# Nanobody swaps against a KfrA N-terminal DNA-binding domain-containing protein

The target is a KfrA N-terminal DNA-binding domain-containing protein from Sphingomonadaceae.

Target sequence: MTDALTPQECLERARMHERLASTTADASARTMHQAMASEFRRRAEAGSSGPAQRPGTPVVEMVQPVQ

Starting nanobody: QWQLVESGGGLVQAGGSLRLSCTASGFTFSSRYMGWYRQTAGNEREWVAFISIEGVKVYADSVEGRFTISRDNAKNTVYLQMNSLKPEDTAVYYCAAIKDEYSVDRESLYWGQGTPVTVSS

Modelled complex:
Amino acid sequence: MTDALTPQECLERARMHERLASTTADASARTMHQAMASEFRRRAEAGSSGPAQRPGTPVVEMVQPVQ
Amino acid sequence: QWQLVESGGGLVQAGGSLRLSCTASGFTFSSRYMGWYRQTAGNEREWVAFISIEGVKVYADSVEGRFTISRDNAKNTVYLQMNSLKPEDTAVYYCAAIKDEYSVDRESLYWGQGTPVTVSS
Repeated sequence: MTDALTPQECLERARMHERLASTTADASARTMHQAMASEFRRRAEAGSSGPAQRPGTPVVEMVQPVQ
Repeated sequence: QWQLVESGGGLVQAGGSLRLSCTASGFTFSSRYMGWYRQTAGNEREWVAFISIEGVKVYADSVEGRFTISRDNAKNTVYLQMNSLKPEDTAVYYCAAIKDEYSVDRESLYWGQGTPVTVSS
């Protein structure tokens, strides 16, 4: 059971996919690499954010406004 | 010597489900991104879904929310669960593997032979 990548590892994967997207001549491969780059960047941002970044979670146990 | 064998295609009514499988041999499966493409007559192959070695999944907009890609490294198999199928999903579905994950090769994918899927209304 392997844990998820760290935010830094996610950024490294995103940069790799951006480079591959910019150099491939195959439109379908480019689209796939762009999607991967975007997803790895999203994961890097989510991993560096606290679990309470959305309103509606109880503030006592998580960082959320009052219900 | 790389071999990708797709299975699970067939005829299904709209709204139905199918599960495609692709069993791989001849390479270290766990070290390769795997994916699914599809092709209709007269068109170029269209990317459907891809999964990284770490299990990160991406989908084309037309299938997101309906299709799920997964992999089982112990069985050298990648899956595509297709739910809520529509007639526009009718295509030959191809399993794909990245041949060289650190090279900018113009032919960066290796392909299976394809499995036909027909969705009738």

Every structure and binding outcome described here is a computational prediction, not a measurement.

## Round 1: Y33F/V56M/V58Y

Binder Tyr33, in CDR1, hydrogen-bonds to target His17 and rests against Met36. In CDR2, Val56 meets target Glu39, Phe40 and Arg43, while Val58 meets target Ala35, Met36 and Glu39. Introduce Y33F/V56M/V58Y and what you get is a decline in predicted binding, so the starting design remains the running best.

No reliable pose emerges. The larger CDR2 side chains may crowd the target helix, though the lost Tyr33 hydroxyl could also contribute.

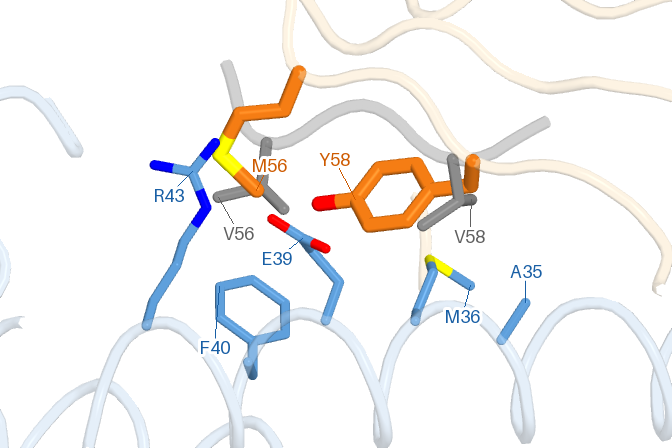
V58Y and V56M beside target Ala35, Met36, Glu39, Phe40 and Arg43, with old side chains gray, new ones orange and target residues blue. Dashes in these pictures mark polar contacts in a single prediction; the text follows the consensus of the predictions, so the two can differ.

## Round 2: I51Y/S52V/V58H

These CDR2 swaps surround target Met36, which binder Ile51 grazes and Ser52 and Val58 press against. Consider I51Y/S52V/V58H, which is predicted to bind far more weakly than the running best.

The variant cannot be placed with confidence. All three side chains grow, possibly beyond the room available around that methionine.

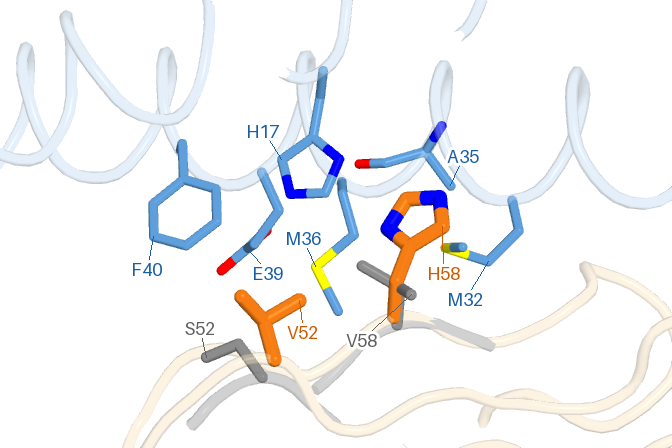
V58H and S52V, laid onto the earlier pose, near target Ala35, Met36 and Phe40.

## Round 3: Y33T/E54R

Binder Tyr33 contacts target His17 and Met36, and binder Glu54, in CDR2, lies against target Leu5 and forms a salt bridge with Arg13. Predicted affinity for Y33T/E54R: severely compromised relative to the running best.

The new contacts are uncertain. Arginine would put a positive charge beside target Arg13, and threonine has much less reach than tyrosine, so either swap could be costly.

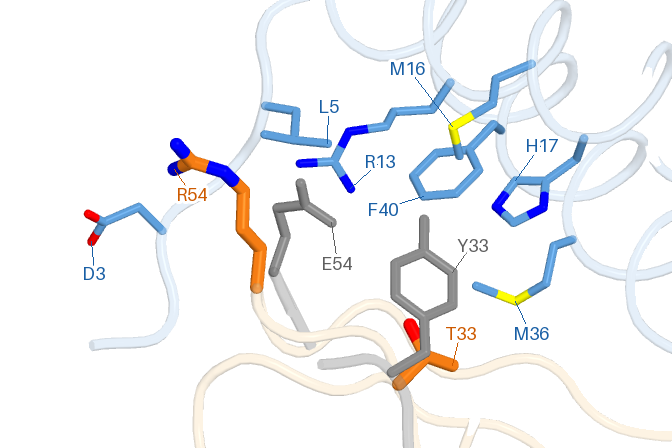
E54R and Y33T with target Leu5, Arg13, His17 and Met36.

## Round 4: V56I/V58L/V104P

Binder Val56 and Val58 sit along the target helix from Ala35 to Arg43, while Val104, in CDR3, only brushes target Arg19 and Thr23. In the modelled complex, V56I/V58L/V104P is an affinity-reducing change from the running best.

There is no dependable pose. The valine sites may be too snug for even one extra carbon each, or proline may distort CDR3.

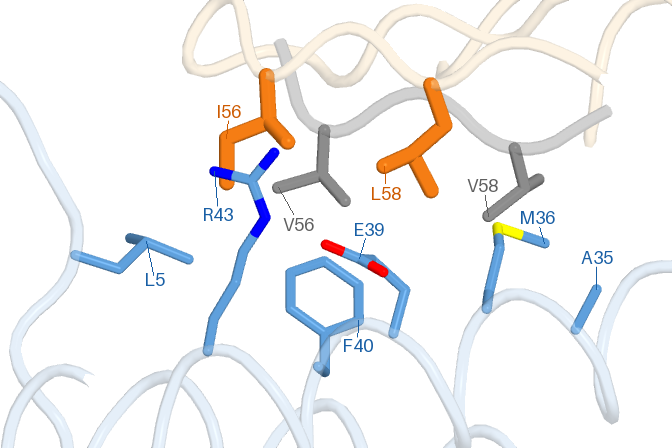
V56I and V58L with target Ala35, Met36, Glu39, Phe40 and Arg43.

## Round 5: Y33L/S52M

Binder Tyr33 and Ser52 both touch target Met36, and the tyrosine also bonds to target His17. Introduce Y33L/S52M and what you get is weaker computed binding than the running best.

The pose is unresolved. Both replacements are hydrophobic, which suggests that this methionine patch needs a matching shape as well as nonpolar surface.

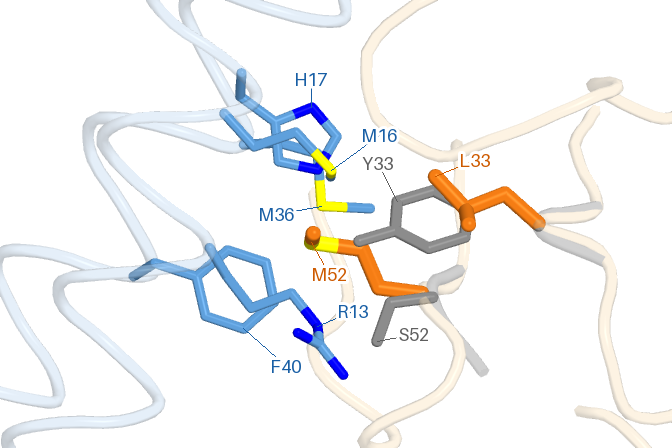
Y33L and S52M, laid onto the earlier pose, with target His17, Met36 and Phe40.

## Round 6: Y33M/E101W

Binder Tyr33 spans target His17 and Met36, whereas Glu101, in CDR3, hardly reaches target Leu20. Consider Y33M/E101W, which leaves predicted binding about level with the running best and is not kept.

Binder Met33 nestles among target His17, Met32 and Met36, and binder Trp101 reaches target Arg13 and Met16. Flexible methionine may stand in for the ring, or the tryptophan's packing may offset the missing hydrogen bond.

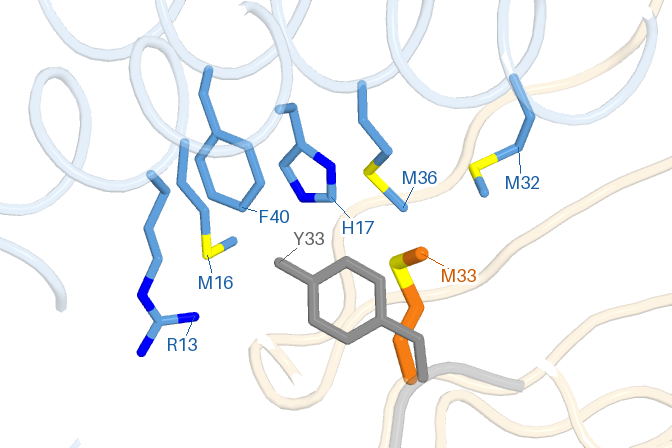
Y33M among target His17, Met32 and Met36.

## Round 7: F50Y/V56A

In CDR2, Phe50 leans on target Met32, and Val56 on target Glu39, Phe40 and Arg43. Expected affinity for F50Y/V56A: compromised compared with the running best.

No trustworthy pose shows why. Alanine may leave a gap against the helix, and tyrosine may bury a hydroxyl that has no partner.

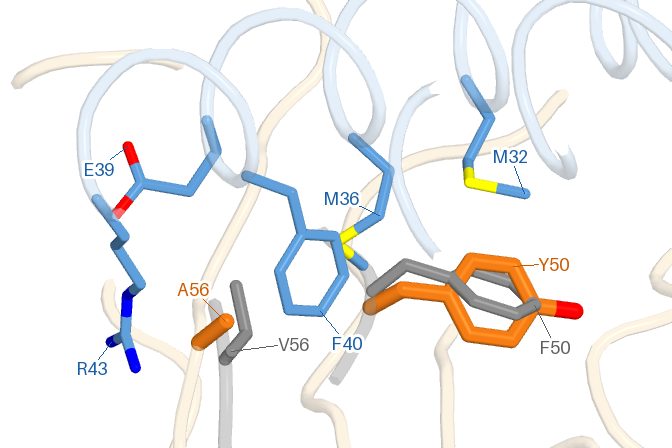
V56A and F50Y with target Met32, Glu39, Phe40 and Arg43.

## Round 8: S52T/K57A

Binder Ser52 touches target Met36, and binder Lys57 skims target Glu39. In the modelled complex, S52T/K57A is a roughly affinity-neutral change, and the running best stays as it is.

Binder Thr52 contacts target Met36 and Phe40. Binder Tyr33 leaves target His17 to hydrogen-bond with Arg13, and binder Arg106 gains a salt bridge to target Asp26. These gains and losses may cancel.

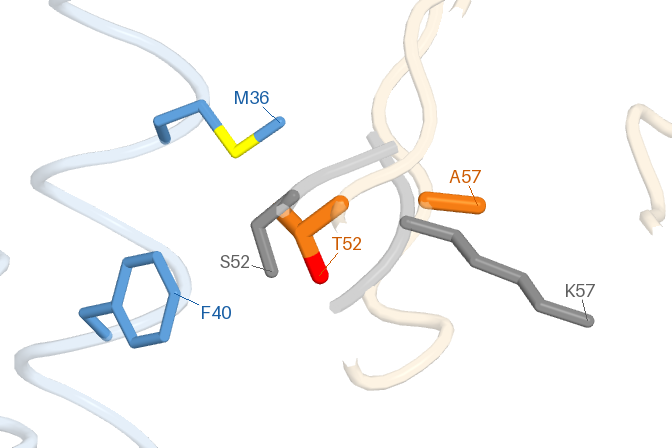
S52T and K57A with target Met36 and Phe40.

## Round 9: S52N/E54L/V58G

Binder Ser52 and Val58 flank target Met36, and binder Glu54 pairs with target Arg13. Introduce S52N/E54L/V58G and predicted binding falls far below the running best.

The complex is too uncertain to assign contacts. Leucine cannot form a salt bridge and glycine has no side chain to pack, so CDR2 probably loses several supports at once.

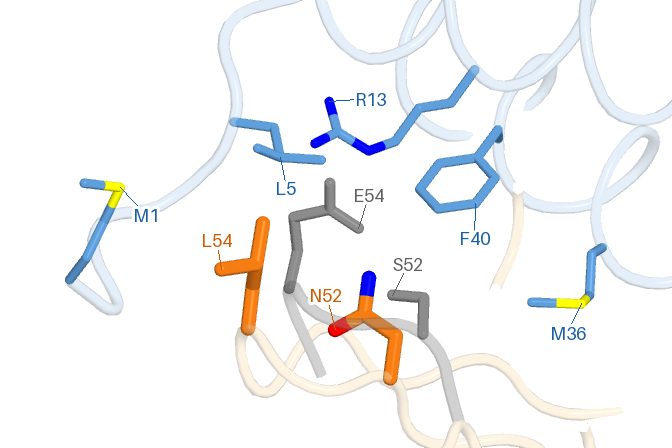
E54L and S52N with target Leu5, Arg13, Met36 and Phe40.

## Round 10: I98E/E101D

In CDR3, Ile98 makes glancing contact with target Met32 and His33, as Glu101 does with target Leu20. Consider I98E/E101D, which improves predicted binding and becomes the running best.

Binder Glu98 has no stable target contact, and Asp101 still only grazes target Leu20. Binder Asp105 and Arg106, however, now rest against target Asp26, with Arg106 adding a backbone hydrogen bond, while framework Trp47 loses its backbone bond to target Ser28. The benefit seems indirect, perhaps through a resettled CDR3, and cannot be assigned to either swap alone.

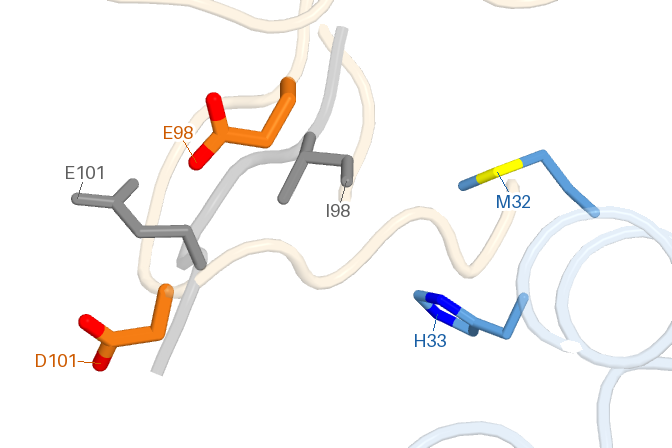
E101D and I98E with target Met32 and His33.

## Round 11: I53F/V104Y

In the running best, binder Ile53 has no lasting target contact, but Val104 now sits against target Ala29, Met32 and His33. Predicted affinity for I53F/V104Y: sharply reduced.

The pose shifts. Binder Tyr104 finds no steady partner, Phe53 merely brushes target Arg13, and binder Asp105 loses its hydrogen bond to target Thr24. Some packing appears elsewhere, including binder Tyr37 on target Ser28. A plausible reading is that tyrosine is too large for the valine's niche.

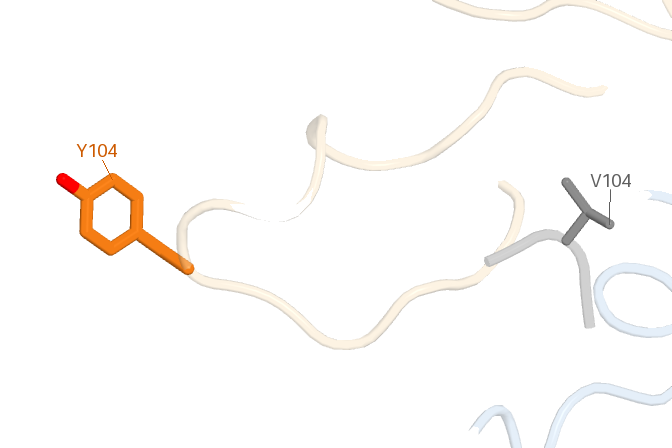
V104Y, with the old binder laid onto the new pose and no target residue near enough to draw.

## Round 12: F50D/E54W/V56S

Binder Phe50 covers target Met32, binder Glu54 engages target Leu5 and Arg13, and binder Val56 meets the helix around target Phe40. For the modelled complex, F50D/E54W/V56S is a strongly affinity-reducing change from the running best.

No convincing pose is found. Likely costs include a charge against methionine, a missing salt bridge and thinner hydrophobic packing.

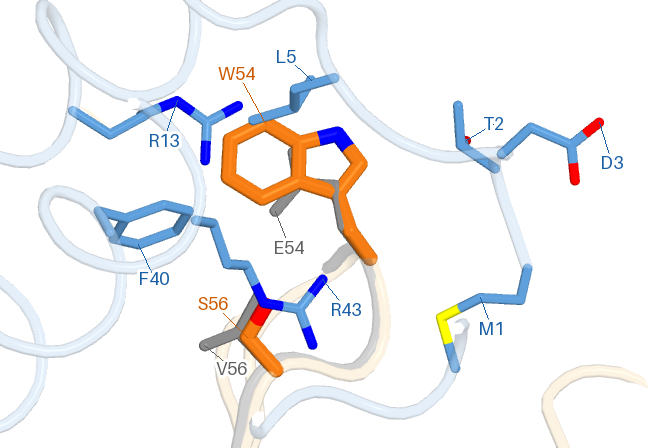
E54W and V56S, laid onto the earlier pose, with target Leu5, Arg13, Phe40 and Arg43.

## Round 13: S52R/I53L/G55I

Of binder Ser52, Ile53 and Gly55, only the serine steadily touches the target, at Met36. Introduce S52R/I53L/G55I into the running best and what you get is a steep decline in expected binding.

The new contacts cannot be established. Arginine may overfill the serine's space, and replacing glycine may strain the CDR2 turn.

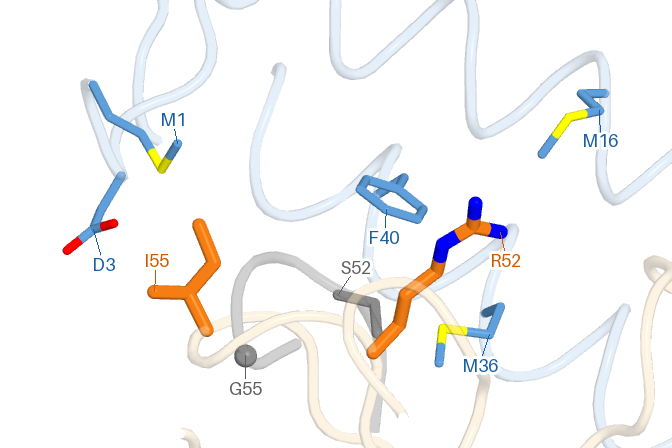
S52R and G55I with target Met16, Met36 and Phe40.

## Round 14: G55E/Y102L

Binder Gly55 has no consistent target partner, while Tyr102, in CDR3, lies on target Met16. Consider G55E/Y102L, which leaves computed binding close to the running best and is not carried forward.

Binder Glu55 remains unengaged, and Leu102 reaches target Met16 and Leu20, while binder Val58 loses target Met32. An aromatic ring therefore appears optional at binder position 102.

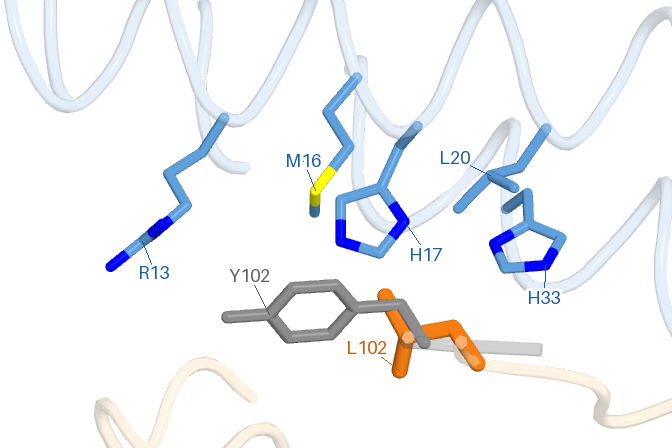
Y102L with target Met16, His17 and Leu20.

## Round 15: K99R/D101N/S103N

In CDR3, Lys99 and Ser103 make no steady target contact, and Asp101 just reaches target Leu20. Predicted affinity for K99R/D101N/S103N: improved. These swaps join I98E in the running best, with Asn101 replacing the earlier aspartate.

The new residues touch the target no more than the old ones, so contacts do not explain the gain. Loop conformation or the removal of a negative charge might contribute.

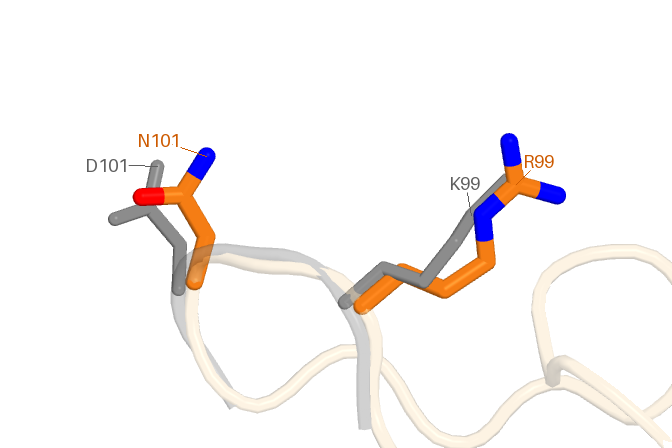
D101N and K99R, with no target residue close enough to draw.

## Round 16: S52V/V58N

Binder Ser52 contacts target Met36, and binder Val58 now lies across target Met32, Ala35 and Met36. In the computed complex, S52V/V58N reduces affinity greatly compared with the running best.

Binder Val52 meets target Phe40 instead, and binder Asn58 keeps only target Ala35, hydrogen-bonding to its backbone. Binder Tyr33 also loses target Met36, and binder Glu54 loses target Leu5 and Arg13. The new bond seems poor compensation for the lost packing and salt bridge.

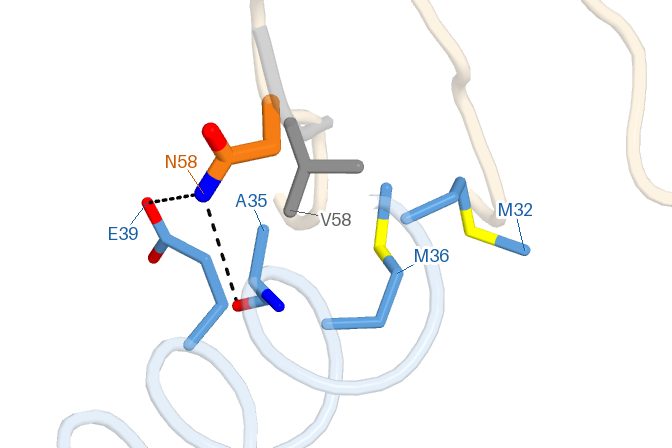
V58N with target Met32, Ala35, Met36 and Glu39.

## Round 17: S52T/D105N

Binder Ser52 rests on target Met36. Asp105, in CDR3, hydrogen-bonds to target Thr24 and lies against target Asp26 despite their like charges. Introduce S52T/D105N and predicted binding drops far below the running best.

Binder Thr52 touches target Met36 and Phe40, but binder Asn105 only skims target Thr24 and His33. Binder Val58 and Arg106 lose target Met32 and Ser28, respectively. Because S52T is tolerated in round 8, suspicion falls on D105N, although that round has a different background and partner swap.

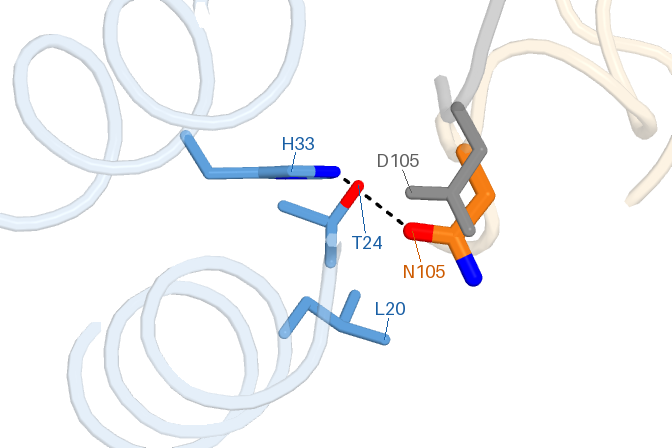
D105N with target Leu20, Thr24 and His33, the old binder laid onto the new pose.

## Round 18: S52T/D105G

The same binder residues change: Ser52 on target Met36, and Asp105 on target Thr24 and Asp26. Consider S52T/D105G, which is predicted to bind far worse than the running best.

Binder Thr52 keeps target Met36, while binder Gly105 scarcely reaches target Asp26 and Ala29. Binder Tyr33 loses its hydrogen bond to target His17, and binder Val58 and Val104 lose some packing, although Trp47 and Phe50 gain contacts. Both replacements of binder Asp105 give up the bond to target Thr24, suggesting that it matters more than relieving charge repulsion. Neither is tested without S52T.

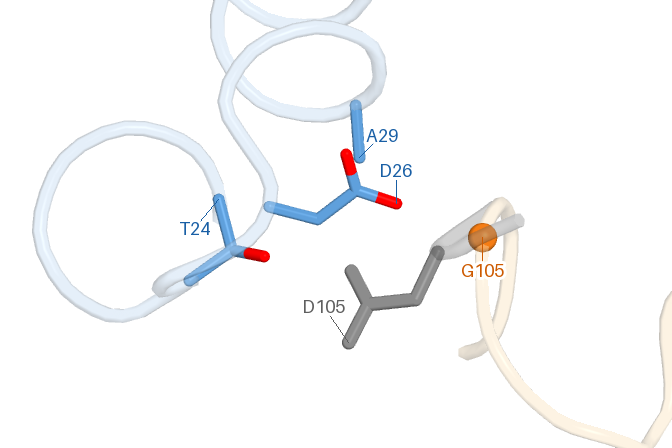
D105G with target Thr24, Asp26 and Ala29.

## Final design: I98E/K99R/E101N/S103N

The overall best is the round 15 design. It has a confidently modelled interface and far better predicted binding than the start. All its swaps lie in CDR3, at positions with little or no target contact.

Final sequence: QWQLVESGGGLVQAGGSLRLSCTASGFTFSSRYMGWYRQTAGNEREWVAFISIEGVKVYADSVEGRFTISRDNAKNTVYLQMNSLKPEDTAVYYCAAERDNYNVDRESLYWGQGTPVTVSS

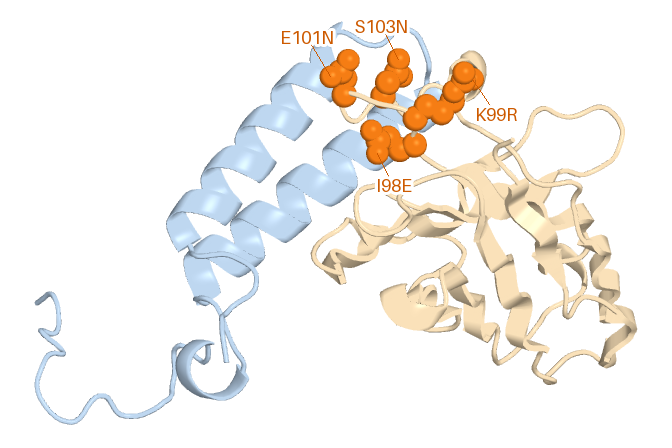
The final complex, with the target pale blue, the binder pale orange and side chains that differ from the start as orange spheres.

## What this target wants from a binder

The predictions favor close hydrophobic packing along the target helix bearing Met32 and Met36, supplied by aromatic binder Trp47 and Phe50 and compact Val56 and Val58. Binder position 52 seems to suit a small hydroxyl side chain, most safely serine. Binder Tyr33 links target His17 and Met36, with methionine tolerated alongside E101W, and acidic binder Glu54 complements target Arg13.

In CDR3, they favor a hydrophobic residue at 102 for target Met16, compact Val104 for target Ala29, Met32 and His33, Asp105 for target Thr24, and basic Arg106 for target Asp26.

Since every variant combines swaps, these preferences are inferences. The predictions argue against enlarging or trimming the binder's contacting valines, putting polar groups at 50 or 58, adding bulk at 52, or removing the acids at 54 and 105. They favor preserving those contacts and varying the CDR3 residues beside them.